Interviewer: The target is an AsnC family transcriptional regulator from Robiginitomaculum sp.: MSAALDKLDVKILDVIQHDASLNSKSIGERVGLSSSPCYRRIKRMEDDGIVEQRVARLSRRDLGFRFGAFVEIKLKQPNYNNIIMFELAMLALPEVLLCRGVSGDVDFILHVVTLELSQFDVFLHSNILSMDIVSGVSSRVIVRCTKDSVVLPLKYIDV

The starting antibody Fv, with VH and VL each numbered sequentially, is: VH: EVQLVESGGGLVQPGGSLRLSCAASGFTFRSLVAHWVRQAPGKGLEWVASIVLYYNKPYYADSVKGRFTISADTSKNTAYLQMNSLRAEDTAVYYCARNSRYGGGNAMVYWGQGTLVTVSS VL: DIQMTQSPSSLSASVGDRVTITCRASQSIINIVAWYQQKPGKAPKLLIYSNSYLQSGVPSRFSGSRSGTDFTLTISSLQPEDFATYYCQQLNEPPPWTFGQGTKVEIK

Computed backbone of the complex, before any changes:
């Protein structure tokens, strides 16, 4: 049975998704719980997989990752073996932040980051264009990032 | 964090069967592939079987093909290894392992602590 | 049939030594290798993936490289906690995802 969330669980999740550095005492103060029951709820949601990760979000630009692109991929034959081969290959590439299978006229969209354009060109030729199963590659250079949020609109879930 | 816990190991006679389980906690989208790897006493690691979870696509080492069946039940976050026609050579600690979509590439990032299978008369 | 041949099968070293372990692939199409550390009674732990990328939480004294069919794990300055058995694994599609036979690193 999936974990049944209550209103306090959702309040805790909302706090955590905005600031994962807070301890159970601080979170409890925000949601009206003492430290111990707050800790137990958080632990349960982690064990159930509702909280997938607690990680910091880094500034790509300030760390020198100044080039980013969405890359559309078309496979020659999008059968299960080729899809699996491509997906596992993308998992091995740290420059690939996201690899998403999509519907429509392409098979995958990647989010690729590098330090500069010349590195991106090398990346494509060495890792993507070299694959026999790939028939098409189209790059969409990211020129501006207006919004880049992982915050879920928790008000839509019914508890 | 992801934890993998194997169970179902034990002592069985040659020609017997066992079913191993690997329960994963906190786990719906963290891995694409579940694996079984074995290690005979005093020996190295041997890849046994893998399943690509989304496609339910199994792969087997030649040494176990036709005798072992890997499967998964995503509603229980559990992978299984059905071992039939067991031989003395199958005696080993059996580990389950998984890759991660969050890092480590195709490699086996998550490991259980193993369950011992002994095939002996 | 894909084989990964590790050398040496064992070595003795002192704290502070530079240690090199080589894994040779039997076929030139093998170009994706991972490295694992295993201590007695414990499950393996991933060190290096995709030949040269350091897994999260692994100390920077570990590094990996590839030259043709030779894949190398290097420990730049051996520490007391590094005495263990090390395995390579080839991860090219399609399986089998074959392990090397292991290299035991012992205290001198």
């Amino acid at each position: 049975m999936s974990a049944a969330l209550d209103k306090l669980d959702v309040k805790i999740l909302d706090v955590i998704q905005h600031d994962a550095s807070l301890n159970s005492k601080s979170i409890g103060e925000r949601v009206g719980l003492s430290s111990s029951p707050c800790y137990r709820r958080i632990k349960r949601m982690e064990d159930d997989g509702i909280v997938e990760q607690r990680v910091a979000r880094l500034s790509r630009r300030d760390l020198g990752f100044r080039f980013g692109a969405f890359v559309e991929i078309k496979l020659k034959q999008p059968n299960y073996n080729n899809i699996i081969m491509f997906e596992l290959a993308m998992l091995a590439l740290p420059e690939v932040l996201l690899c998403r299978g999509v519907s429509g006229d392409v098979d995958f969209i990647l989010h690729v980051v590098t330090l500069e354009l010349s590195q991106f060109d090398v990346f494509l030729h060495s890792n993507i264009l070299s694959m026999d199963i790939v028939s098409g590659v189209s790059s969409r250079v990211i020129v501006r990032c207006t919004k880049d949020s992982v915050v879920l609109p928790l008000k839509y879930i019914d508890v | 964090e992801v934890q993998l816990v194997e169970s179902g190991g034990g002592l069985v006679q040659p020609g017997g069967s066992l079913r191993l389980s690997c329960a994963a906690s906190g786990f719906t989208f963290r891995s694409l592939v579940a694996h079984w790897v074995r290690q005979a006493p005093g020996k190295g690691l041997e890849w046994v079987a893998s399943i690509v979870l989304y496609y339910n696509k199994p792969y087997y080492a030649d040494s176990v093909k036709g005798r072992f069946t890997i499967s998964a039940d995503t509603s229980k976050n559990t992978a299984y290894l059905q071992m039939n026609s067991l031989r003395a050579e199958d005696t080993a600690v059996y580990y389950c392992a998984r890759n991660s979509r969050y890092g480590g590439g195709n490699a086996m990032v998550y490991w259980g602590q193993g369950t011992l299978v002994t095939v002996s008369s | 049939d894909i084989q990964m041949t590790q050398s040496p099968s064992s070595l003795s070293a002192s704290v502070g030594d530079r240690v090199t372990i080589t894994c040779r692939a039997s076929q030139s199409i093998i170009n994706i290798v991972a490295w694992y550390q295993q201590k007695p009674g414990k499950a393996p732990k991933l060190l290096i993936y995709s030949n040269s990328y350091l897994q999260s939480g692994v100390p920077s004294r570990f590094s990996g490289s590839r030259s043709g069919t030779d894949f190398t794990l290097t420990i730049s300055s051996l520490q007391p906690e590094d005495f263990a058995t090390y395995y390579c694994q080839q991860l090219n599609e399609p399986p089998p995802w074959t392990f090397g036979q292991g290299t035991k690193v012992e205290i001198k």

Designer: Every structure and outcome here comes from comparing computational predictions, and none is measured.

Interviewer: The first variant is VH Arg30Met. The arginine lies against target Glu52 and hydrogen-bonds to its backbone. What happens?

Designer: Predicted affinity hardly moves, so the starting design remains the template. Methionine still rests on Glu52 without the hydrogen bond, which suggests that bond is dispensable.

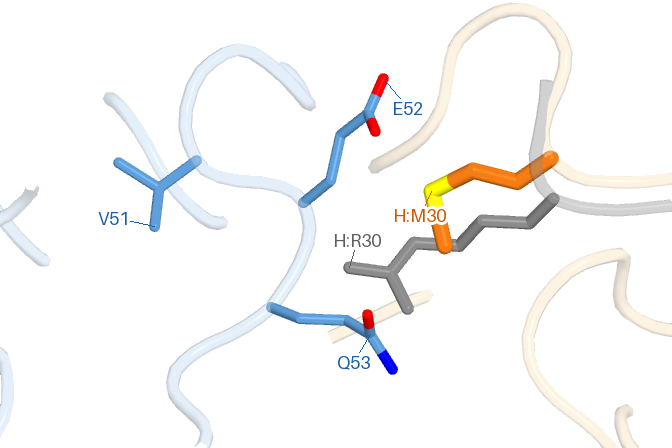
VH Arg30Met beside target Val51, Glu52 and Gln53, with the old side chain gray, the new one orange and target residues blue. Throughout, dashed lines are the polar contacts of just the one model drawn; only those that persist from model to model count as bonds in the text.

Interviewer: What about VH Gly105Trp? This CDR-H3 glycine just grazes target Leu91 and Ala92.

Designer: Predicted affinity falls steeply, and glycine stays. The antibody can no longer be placed reliably on the target, perhaps because the indole finds no room beside that helix.

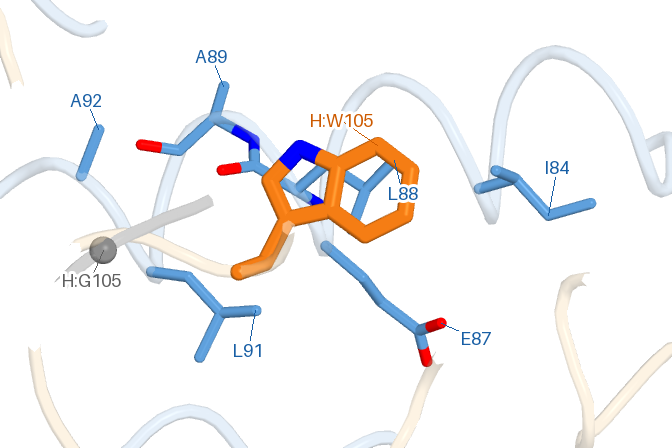
VH Gly105Trp laid onto the earlier design's pose, near target Leu88, Leu91 and Ala92.

Interviewer: VH Val52, in CDR-H2, sits against target Ile84. How does Val52Trp fare?

Designer: It is predicted to be harmless but no help, so it is not kept. Tryptophan reaches target Ile84, Glu87, Leu88 and Leu91, while VL Ile32 gains contact with target Ala92. There seems to be room here, though filling it brings no advantage.

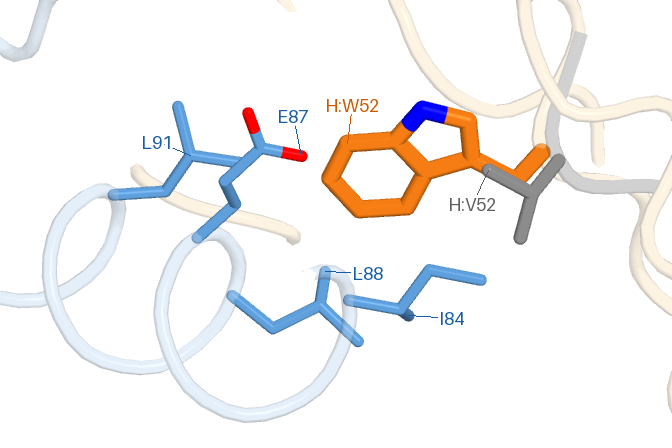
VH Val52Trp with target Ile84, Glu87, Leu88 and Leu91.

Interviewer: And VH Gly105Ile, at the glycine that skims target Leu91 and Ala92?

Designer: That is expected to reduce affinity greatly and is dropped. Again no dependable binding arrangement emerges. A branched side chain may crowd the helix or restrict a loop that needs glycine's flexibility.

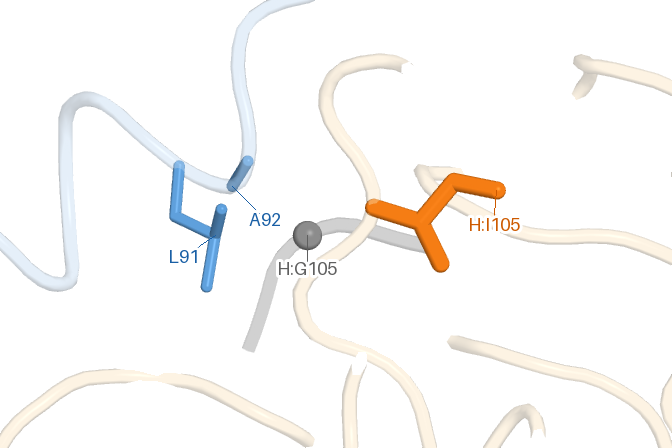
VH Gly105Ile beside target Leu91 and Ala92.

Interviewer: In CDR-H1, VH Val33 only brushes target Leu88. What does Val33Tyr do?

Designer: It is predicted to impair binding severely, so valine remains. The modelled complex is too uncertain to show new contacts. My guess is that the ring cannot fit where the compact valine sits.

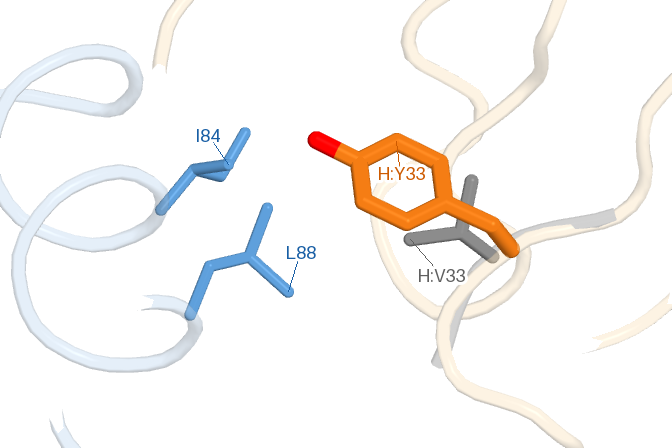
VH Val33Tyr with target Ile84 and Leu88.

Interviewer: VH Arg30Pro returns to the arginine that touches target Glu52 and bonds to its backbone. What is the result?

Designer: The variant is inferior by the score and is set aside. Proline makes no lasting target contact, and VH Asn106 loses target Leu88, although VL Ile32 picks up target Ala92. Since methionine is tolerated, the cost probably lies in lost packing or a constrained loop.

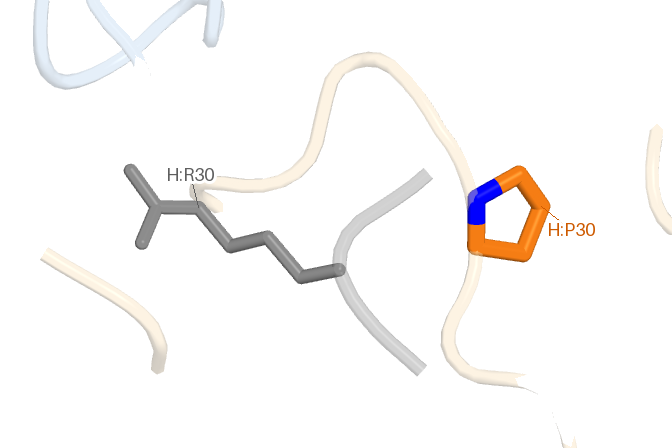
VH Arg30Pro with the old binder laid onto the new pose and no target residue close enough to draw.

Interviewer: How about VH Gly105Tyr, replacing that glycine's faint contact with target Leu91 and Ala92?

Designer: Predicted affinity falls, though less than with tryptophan or isoleucine, and the template is unchanged. The antibody's placement is again uncertain. The position appears to dislike bulk, but size alone does not explain the order of the penalties.

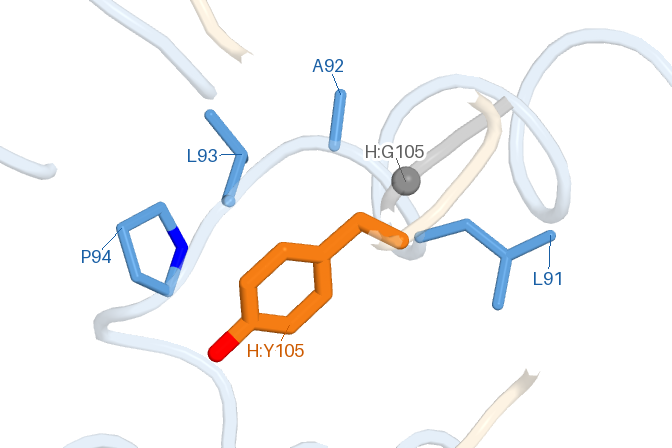
VH Gly105Tyr near target Leu91, Ala92, Leu93 and Pro94.

Interviewer: VH Gly26 shares a backbone-to-backbone hydrogen bond with target Asp47. What follows from Gly26Leu?

Designer: Expected affinity is about the same, so glycine is retained. The bond gives way to leucine resting on target Gly49. Either the exchange is even or this part of CDR-H1 contributes little.

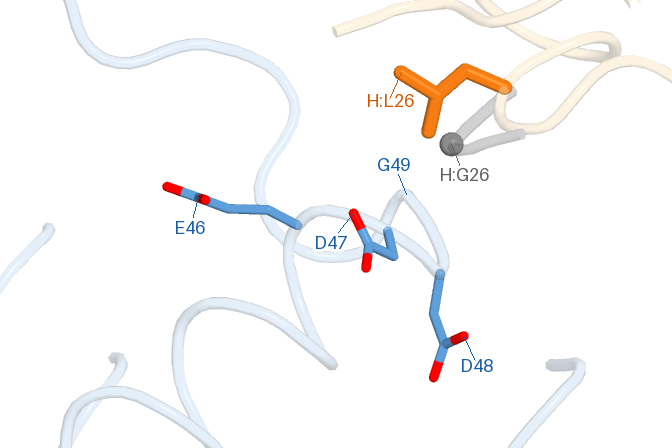
VH Gly26Leu beside target Glu46, Asp47, Asp48 and Gly49.

Interviewer: VH Tyr102, in CDR-H3, hydrogen-bonds to target Glu52 and leans on Gln53. What about Tyr102Leu?

Designer: It is level with the template by the score and is not adopted. Leucine scarcely reaches Gln53. VL Tyr49 gains contact with target Ala92, while VL Ser50 loses its bond to that residue's backbone and VL Trp97 loses target Leu88. Tyrosine's hydrogen bond seems replaceable, although those shifts complicate the comparison.

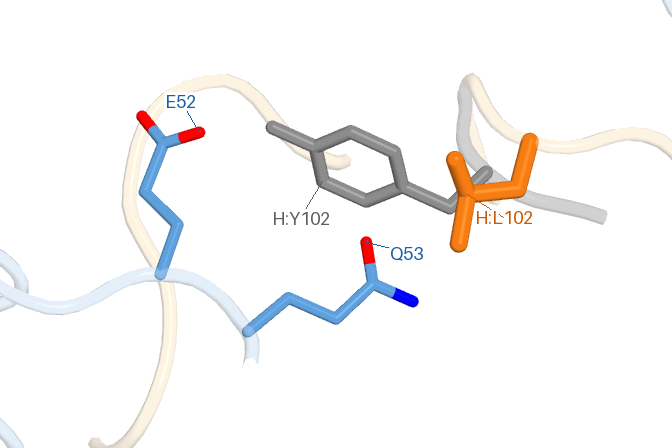
VH Tyr102Leu with target Glu52 and Gln53.

Interviewer: And VH Tyr102Lys, at the same tyrosine against target Glu52 and Gln53?

Designer: This one is predicted to be harmful, so tyrosine stays. Lysine touches Gln53 but forms no salt bridge with Glu52, despite their opposite charges. A flexible, charged side chain may fill this space less well than tyrosine or leucine.

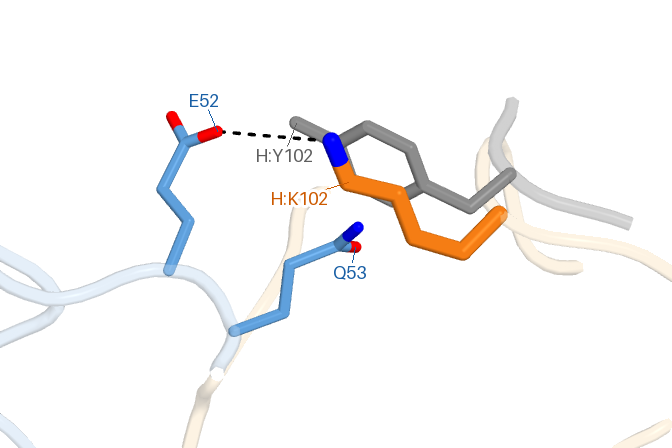
VH Tyr102Lys with target Glu52 and Gln53.

Interviewer: VH Phe29, in CDR-H1, has only marginal contact with target Glu52. How does Phe29Arg compare?

Designer: Predicted affinity rises, and this variant becomes the template. Arginine has no persistent target contact. VL Ile32 now meets target Ala92, but that also happens with VH Val52Trp and Arg30Pro, so the contacts do not explain the gain.

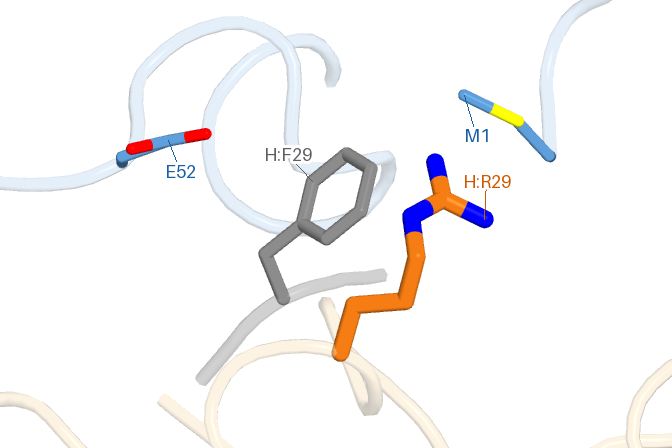
VH Phe29Arg with target Met1 and Glu52.

Interviewer: In this template, VH Tyr102 bonds to target Glu52 and lies against both Glu52 and Gln53. What does Tyr102Gly do?

Designer: It is expected to reduce affinity sharply and is discarded. Glycine keeps no steady hold on the target, and VH Tyr55 loses its packing against target Glu87. Taken with leucine and lysine, this suggests the position needs a substantial, largely nonpolar side chain.

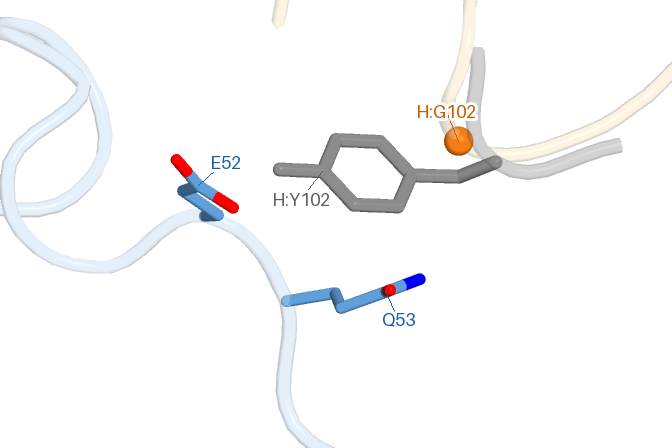
VH Tyr102Gly with target Glu52 and Gln53.

Interviewer: VL Glu93, in CDR-L3, rests against target Met85 and Leu88. What happens with Glu93Tyr?

Designer: The substitution is predicted to improve binding and joins VH Arg29 in the template. Tyrosine keeps those contacts, adds target Ile84 and hydrogen-bonds to target Asn81. VH Asn106 also gains target Leu91. An aromatic ring probably suits this hydrophobic helix face better than a carboxylate, while the hydroxyl reaches its polar edge.

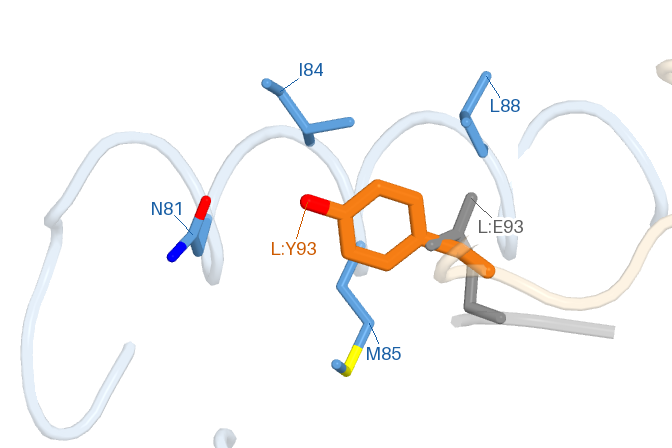
VL Glu93Tyr with target Asn81, Ile84, Met85 and Leu88.

Interviewer: VH Arg101, in CDR-H3, only grazes target Leu91. How does Arg101Tyr turn out?

Designer: Predicted affinity falls, so arginine remains. Tyrosine finds no stable partner on the target, and VH Asn106 loses Leu91. The arginine may help indirectly by shaping its loop.

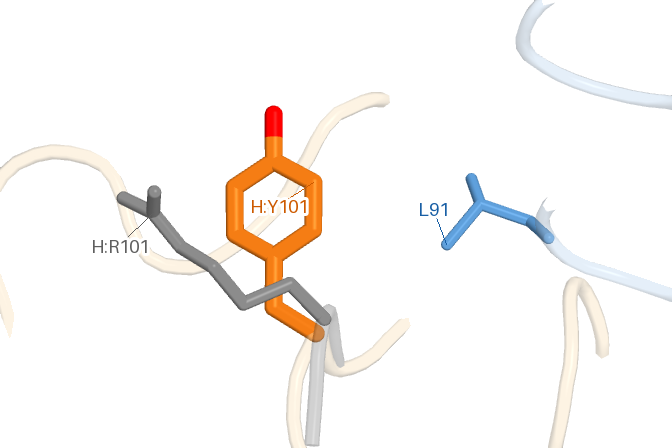
VH Arg101Tyr near target Leu91.

Interviewer: VH Leu32, in CDR-H1, contacts target Leu91. What about Leu32Tyr?

Designer: The variant is superior by the score and becomes the template. Tyrosine spans target Glu87, Leu88 and Leu91 and hydrogen-bonds to Glu87. VH Gly26 loses its bond to target Asp47, and VH Asn106 loses Leu91. Broader coverage of the helix, with a partner for the hydroxyl, plausibly outweighs those losses.

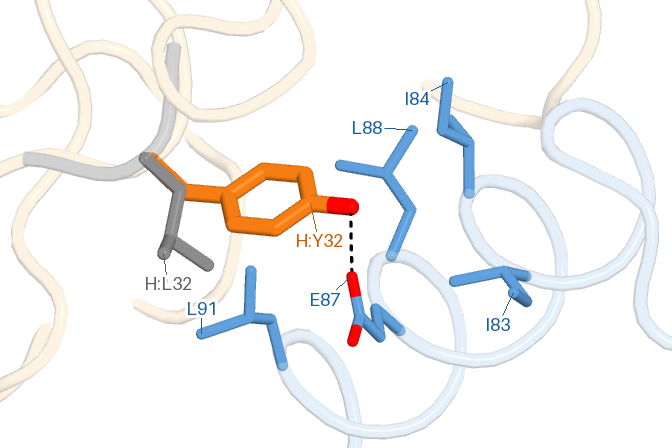
VH Leu32Tyr with target Ile83, Ile84, Glu87, Leu88 and Leu91.

Interviewer: Which design is best overall?

Designer: The one combining VH Phe29Arg, VH Leu32Tyr and VL Glu93Tyr. It is far superior to the start by the score, and its interface is predicted with confidence, though actual binding is unknown.

Its sequence is: VH: EVQLVESGGGLVQPGGSLRLSCAASGFTRRSYVAHWVRQAPGKGLEWVASIVLYYNKPYYADSVKGRFTISADTSKNTAYLQMNSLRAEDTAVYYCARNSRYGGGNAMVYWGQGTLVTVSS VL: DIQMTQSPSSLSASVGDRVTITCRASQSIINIVAWYQQKPGKAPKLLIYSNSYLQSGVPSRFSGSRSGTDFTLTISSLQPEDFATYYCQQLNYPPPWTFGQGTKVEIK

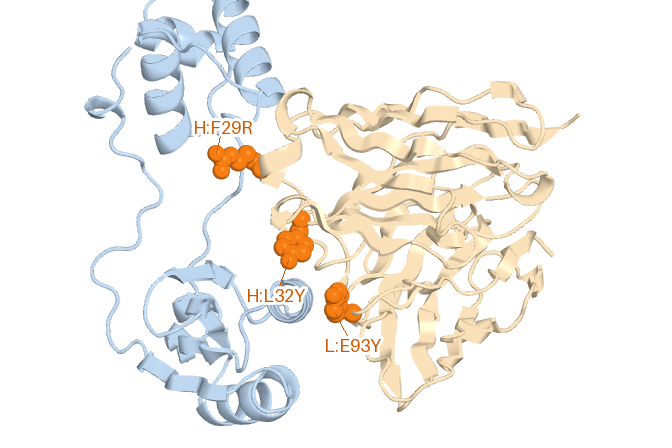
The whole final complex, with the target pale blue, the binder pale orange and the side chains that differ from the start as orange spheres.

Interviewer: So what does this target want from a binder?

Designer: The predictions favor covering the hydrophobic helix face at target Ile84, Met85, Leu88 and Leu91 with tyrosines that also reach polar neighbors. VH Tyr32 and Tyr55 bond to target Glu87, and VL Tyr93 to target Asn81. VH Val52 and Lys57 add packing at target Ile84, and VL Trp97 at target Leu88. Toward the helix's end, VL Ile32, Ser50 and Tyr53 cover the patch around target Ala92 and Pro94.

At the target's Glu52 and Gln53 loop, they favor tyrosine or leucine at VH 102 and a long side chain, arginine or methionine, at VH 30. They also prefer arginine to the aromatic alternatives tried at VH 29 and 101, despite little direct contact. They disfavor bulk at VH 105, tyrosine at VH 33, proline at VH 30, and lysine or glycine at VH 102.